A nanobody against an AlpA family phage regulatory protein

The nanobody covered a mostly helical surface of an AlpA family phage regulatory protein from Rhodobacterales, where aromatic side chains lay among charged residues and alanines. All structures, and every gain, loss or neutral effect described here, were estimated by computation rather than measured.

Target sequence: MTQNATKSDLDTAARSKSGPDSLNGQTFLRDTQVAQRYGVSRVTIWRWVKDGHAFPKPIKLTDAVTRWKLSDLEAWEAARAAA

Starting nanobody: QVQLVESGGGLVQAGGSLRLSCAASGSTGSAFVMGWYRQAPGKQREVVATSFGGAHTLYADSVKGRFTISRDNDKNTVDLQMNNLKPEDTADYYCRALMLSPNGLELDYWGQGTQVTVSS

Residues were numbered sequentially along each chain, without an antibody numbering scheme. Mutations were always in the nanobody, and each variant was compared with the parent sequence, the best design up to that point.

At the start, nanobody F32 in CDR1 lay against target Y38, W48 and W76. CDR2 covered target R37, Y38 and E77, while CDR3 reached target W48, H53 and R80. In the framework, nanobody Y37 hydrogen-bonded to the backbone of target A81, and W110 rested on target A83.

L58V/E106D ranked about level with the parent sequence, which was retained. In CDR2, V58 lost the marginal contact that leucine had made with target E77. In CDR3, the shorter D106 gave up the hydrogen bond and packing with target H53 but kept the salt bridge to target R80, suggesting that those H53 contacts were dispensable.

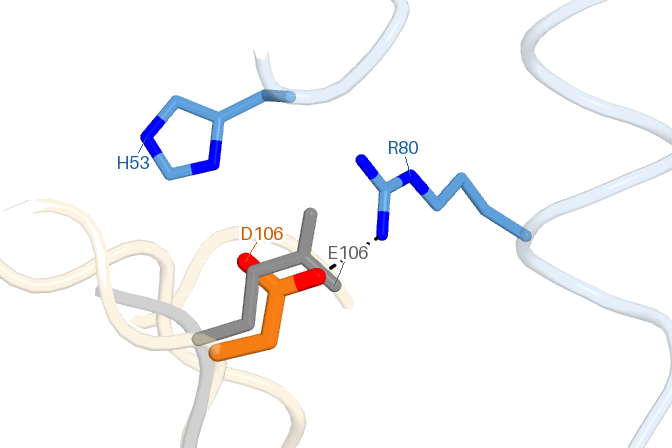
E106D beside target H53 and R80, with the old side chain gray, the new one orange and target residues blue. These views use one predicted model apiece and draw its polar contacts as dashes; a bond that most other predictions lack is treated as absent in the text.

F32M/G53T was expected to be a weaker binder. It gave no reliable binding pose, so its new contacts were unknown. Flexible methionine may have fitted the target's aromatic Y38, W48 and W76 less well than the flat ring of F32. Threonine also added bulk where CDR2 glycine had grazed target Y38 and G39.

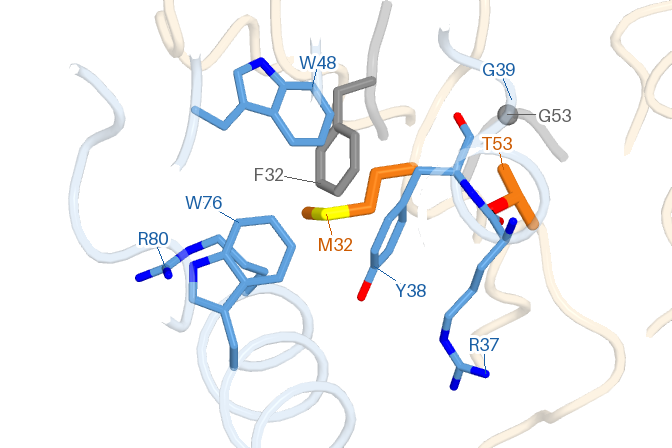
F32M/G53T with target R37, Y38, G39, W48, W76 and R80.

F32Y/R96W ranked far lower, and its placement on the target was uncertain. Tyrosine kept the ring at position 32 but brought a hydroxyl into a largely nonpolar contact. Tryptophan replaced the CDR3 arginine that had hydrogen-bonded to the backbone of target R80. Either change could have been responsible.

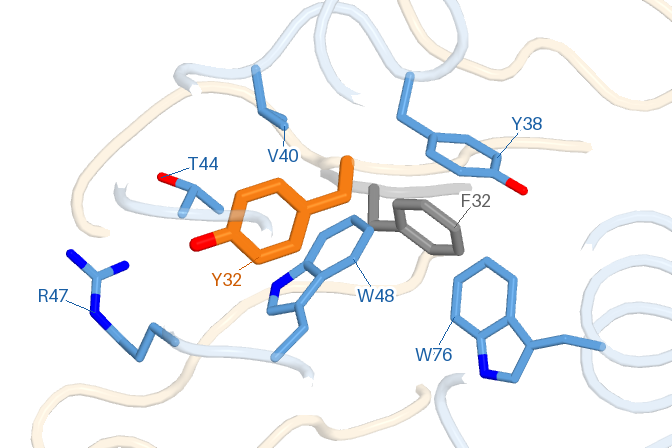
F32Y with target Y38, V40, T44, R47, W48 and W76.

F52N/G53L/R96D was expected to reduce affinity sharply, and no dependable pose emerged. Asparagine removed the CDR2 ring that had rested against target Y38 and E77, and leucine enlarged the neighboring glycine. Aspartate reversed the charge at position 96 and was poorly suited to replace arginine as a hydrogen-bond donor to the target backbone.

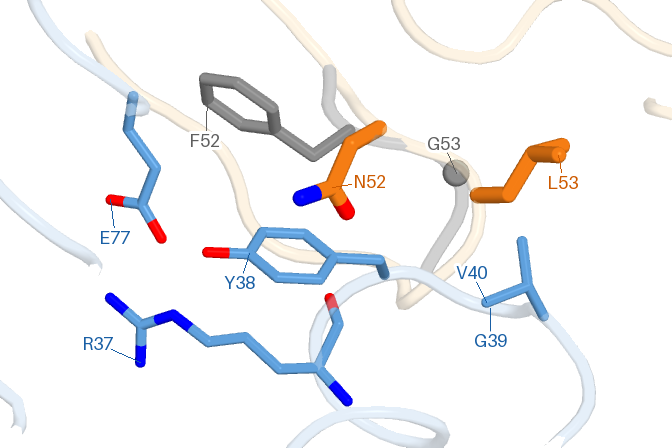
F52N/G53L with target R37, Y38, G39, V40 and E77, the variant laid onto the parent's pose.

F52D/N103R also ranked far lower, with no settled pose. In CDR3, N103 had made no persistent target contact, which made position 52 the likelier cause. Aspartate there would have traded nonpolar packing for a negative charge next to target E77.

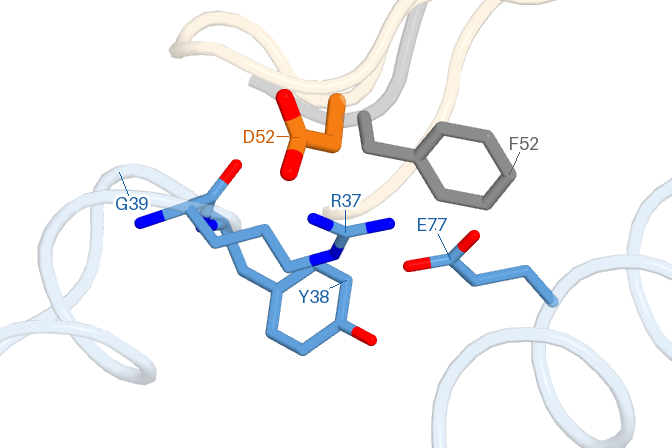
F52D with target R37, Y38, G39 and E77, the variant laid onto the parent's pose.

F52G/G54N/L100W was expected to be a much weaker binder and could not be placed reliably. CDR2 lost its phenylalanine side chain and gained an asparagine where G54 had skirted target Q36 through G39. In CDR3, tryptophan may have been too large for the space leucine had occupied against target W48 and H53.

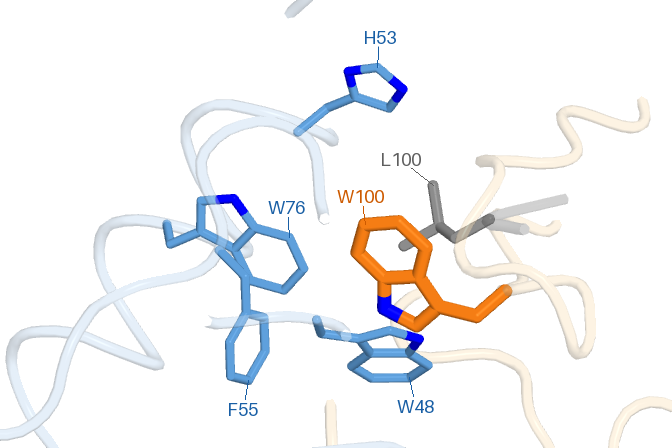
L100W with target W48, H53, F55 and W76.

R96Y/S101P ranked far below the parent sequence, and its pose was unresolved. Tyrosine removed the arginine that had bonded to the backbone of target R80. S101 had only brushed target H53, but proline restricts the backbone and could have reshaped CDR3.

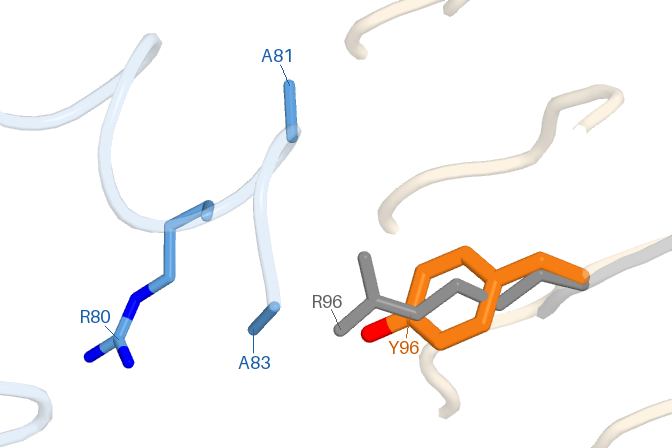
R96Y with target R80, A81 and A83, the variant laid onto the parent's pose.

A large drop in affinity was expected for L58F/L100V/G104A, which lacked a trustworthy pose. The shorter valine may have reached target W48 and H53 poorly. The other mutations enlarged residues at the rim, where L58 had lightly touched target E77 and G104 had approached target D51 and H53.

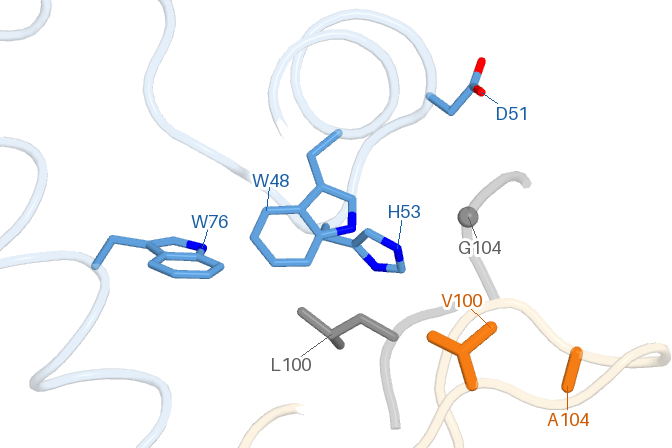
L100V/G104A with target W48, D51, H53 and W76, the variant laid onto the parent's pose.

L58F/G104V ranked lower, again without a clear pose. The drop was smaller than in the preceding variant despite a bulkier residue at position 104, consistent with a cost from L100V there. The remaining loss could have come from the ring at 58 or from reduced CDR3 flexibility without glycine.

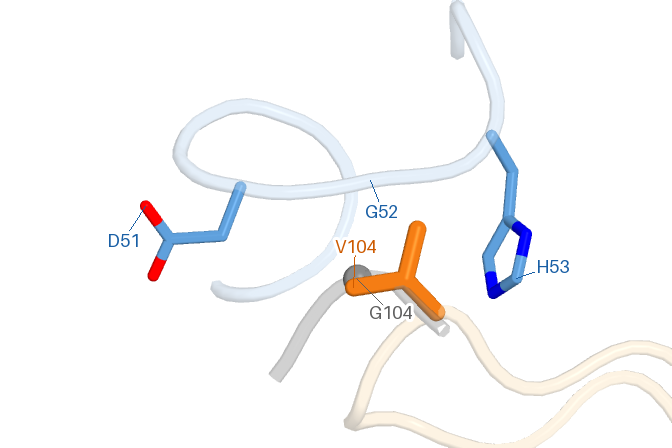
G104V with target D51, G52 and H53.

L98F/S101D/L105Q was expected to bind more weakly, and the model did not settle on a pose. L98 had lain against target R80, where a rigid ring may have fitted less well. The other two CDR3 residues had made only glancing contact with target H53, which offered little explanation.

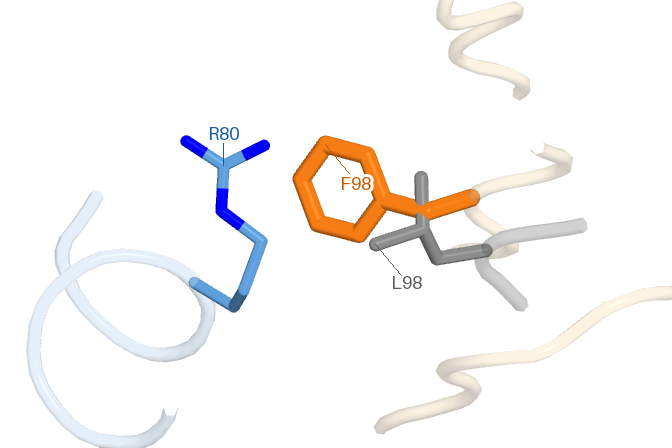
L98F with target R80.

L100F/N103Y was expected to enhance affinity and became the parent sequence. F100 packed against target W48 and H53, as leucine had, while Y103, like asparagine, had no lasting target contact. A broader ring against these aromatic residues was a plausible benefit, but the unchanged partners did not establish which mutation helped.

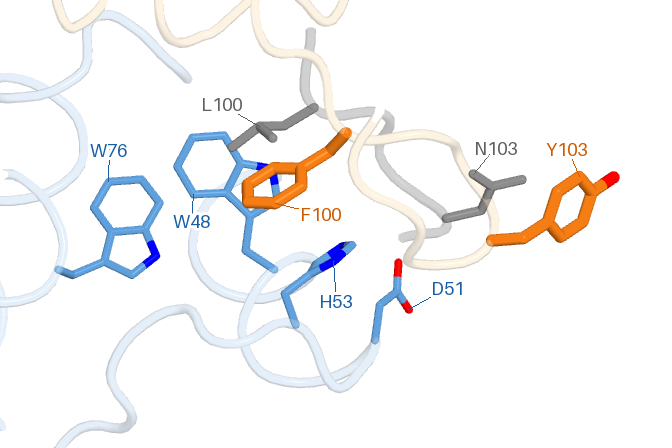
L100F/N103Y with target W48, D51, H53 and W76.

R96E/E106W ranked far lower than this new parent and yielded no reliable pose. R96 had bonded to the backbone of target R80 and rested on target A83, while E106 had formed a salt bridge with the R80 side chain. The variant thus probably lost both polar links to that target residue.

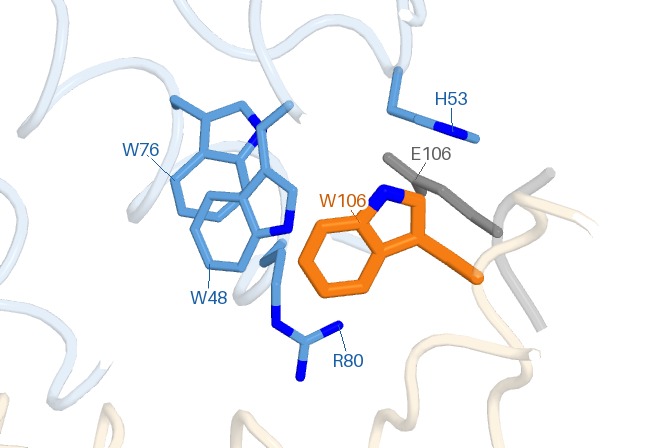
E106W with target W48, H53, W76 and R80.

F100K/S101T/L105I was expected to be a weaker binder, with its position on the target left uncertain. The changes at 101 and 105 were conservative and affected only light contacts with target H53. Lysine seemed the likelier cause, since it put a charge where a nonpolar ring had met target W48 and H53.

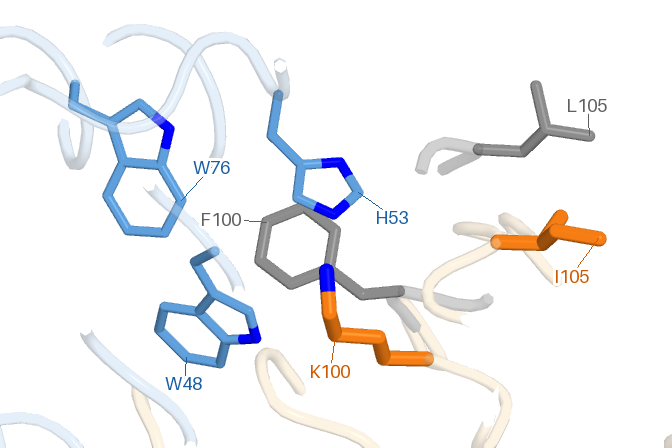
F100K/L105I with target W48, H53 and W76, the variant laid onto the parent's pose.

H56R/L105P ranked far lower and had no dependable pose. In CDR2, H56 had packed against and hydrogen-bonded to target R37 and E77, so arginine faced one like and one opposite charge. Proline replaced a leucine only marginally in contact with target H53, but it could have distorted CDR3.

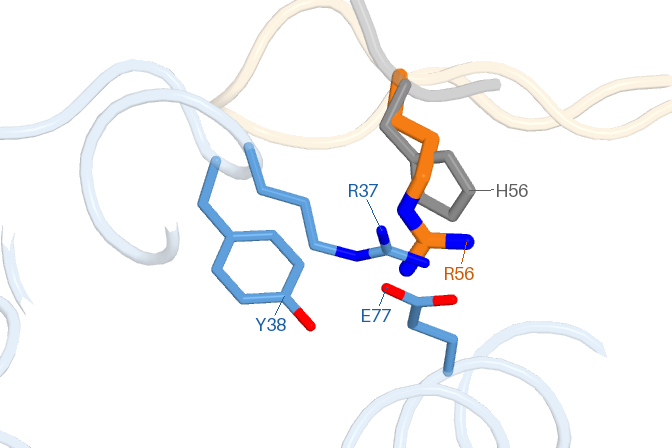
H56R with target R37, Y38 and E77, the variant laid onto the parent's pose.

G54A/R96G was expected to reduce affinity greatly, and its pose remained undefined. G54 had shared a main-chain hydrogen bond with target Y38, in a geometry that alanine might have disturbed. Glycine at 96 removed the side chain that had reached target R80 and A83.

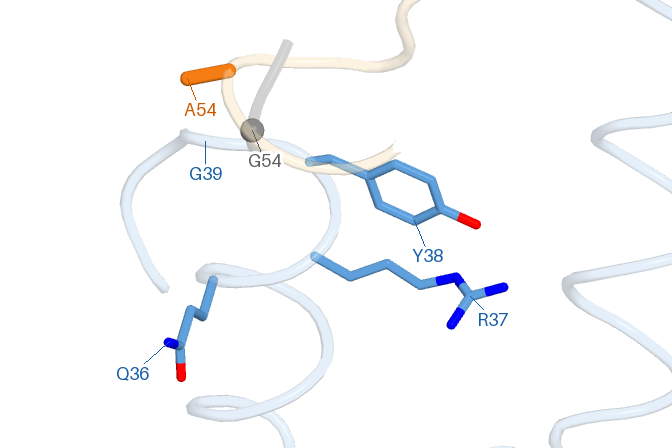
G54A with target Q36, R37, Y38 and G39, the variant laid onto the parent's pose.

H56R/P102D was expected to be a stronger binder and was carried forward. The pose shifted, and R56 formed salt bridges with target E74 and E77, also packing against E74 and bonding to its backbone. In CDR3, D102 grazed target G39, V40 and T44, where proline had made no regular contact. Nanobody F32 left target W48 and gained packing with target Y38, E77 and R80, while nanobody T50 and F52 lost their contacts with target A81 and Y38, respectively.

Arginine's reach and charge appeared well matched to the two glutamates. Its opposite outcomes on the same parent suggested that L105P had been harmful, that P102D was needed for this arrangement, or both.

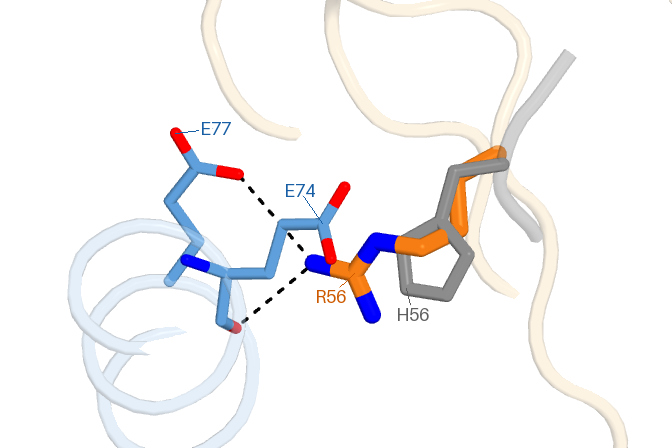
H56R with target E74 and E77, the preceding binder laid onto the variant's pose.

F52N/G104K ranked far lower. F52 had packed against target E77 and A78, whereas N52 only skimmed target R37, E74 and E77. K104 lost the backbone hydrogen bond that glycine had made to target H53. The pose moved, separating nanobody R56 from its salt bridge with target E77 and shifting L98 from target R80 to A81. New contacts from nanobody D102 to target V40 and S41 apparently did not compensate.

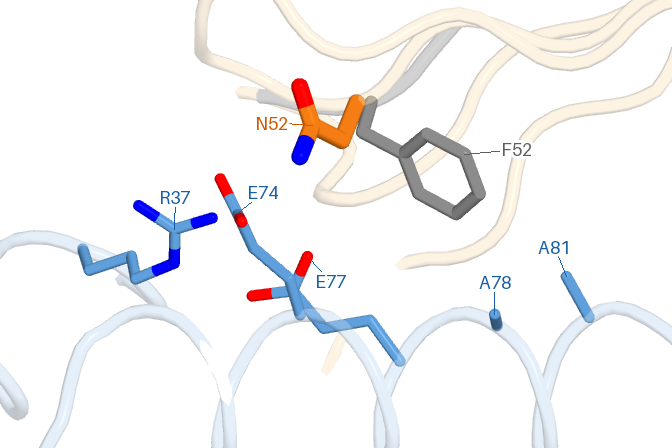
F52N with target R37, E74, E77, A78 and A81.

S30N/F52L/F100L ranked higher and became the parent sequence. L52 kept nonpolar packing against target E77, though not A78. The restored L100 lay against target W48, F55 and W76, whereas phenylalanine had met target Y38, W48, H53 and W76. In CDR1, the light contact at position 30 moved from target R37 to Y38, G39 and V40.

Hydrogen bonds involving the backbone appeared from nanobody G53 to target R37 and E77 and from nanobody S101 to target W48, while F32 lost its packing on target E77. The smaller leucines may have let both loops settle closer, although no mutation was isolated.

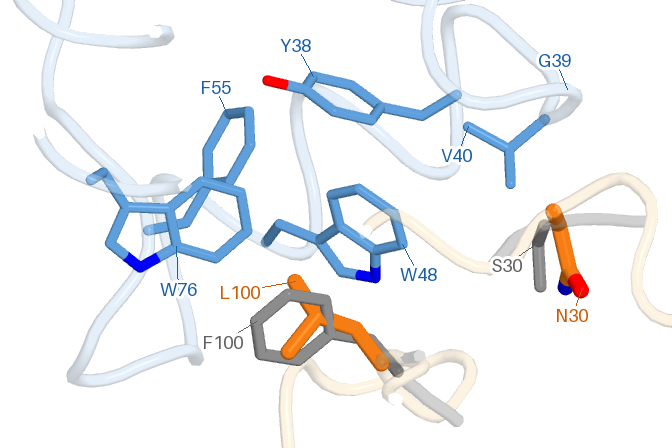
F100L/S30N with target Y38, G39, V40, W48, F55 and W76, the preceding binder laid onto the variant's pose.

G29L/L100F was expected to reduce affinity. In CDR1, L29 lost glycine's faint contact with target Y38. F100 regained target Y38 and H53 at the expense of F55, nanobody F32 moved from target W76 to E77, and nanobody S101 and D102 lost their backbone hydrogen bonds to target W48. L100F had earlier been part of an improvement, so the best size here may have depended on the pose, although G29L could also have caused the loss.

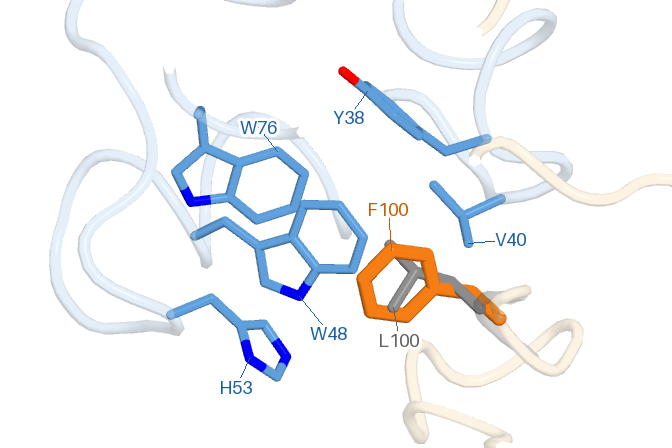
L100F with target Y38, V40, W48, H53 and W76, the preceding binder laid onto the variant's pose.

The best design overall was the S30N/F52L/F100L variant, which differed from the start by S30N/F52L/H56R/P102D/N103Y. It ranked far higher than the starting nanobody, and its predicted interface was moderately confident.

Final nanobody: QVQLVESGGGLVQAGGSLRLSCAASGSTGNAFVMGWYRQAPGKQREVVATSLGGARTLYADSVKGRFTISRDNDKNTVDLQMNNLKPEDTADYYCRALMLSDYGLELDYWGQGTQVTVSS

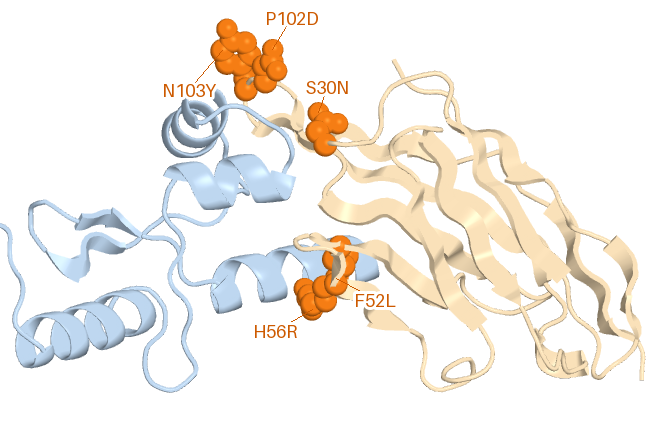
The final complex, with the target pale blue, the nanobody pale orange and side chains that differ from the start as orange spheres.

The predictions favored nonpolar side chains on the target's aromatic surface: nanobody F32 against target Y38 and W76, and L100 against target W48, F55 and W76. Phenylalanine also served at position 100 in earlier parents, whereas variants with valine, tryptophan or lysine ranked lower. Nanobody Y103 ended up against target R47, and the backbones of S101 and D102 bonded to target W48.

Around target E74 and E77, the predictions favored arginine at nanobody position 56, despite the nearby target R37, with leucine or phenylalanine at 52. Near the target's C terminus, they favored an acidic residue at 106 and leucine at 98 for target R80, and arginine at 96 for the backbone of target A81 and A83. Nanobody V33 and Y37 also contacted target A81 but were never varied.

The predictions argued against replacing nanobody F32 or R96, putting asparagine, aspartate or glycine at 52, enlarging glycines 53, 54 and 104, or introducing proline at 101 or 105. Because every variant combined mutations, these preferences were inferences about individual positions.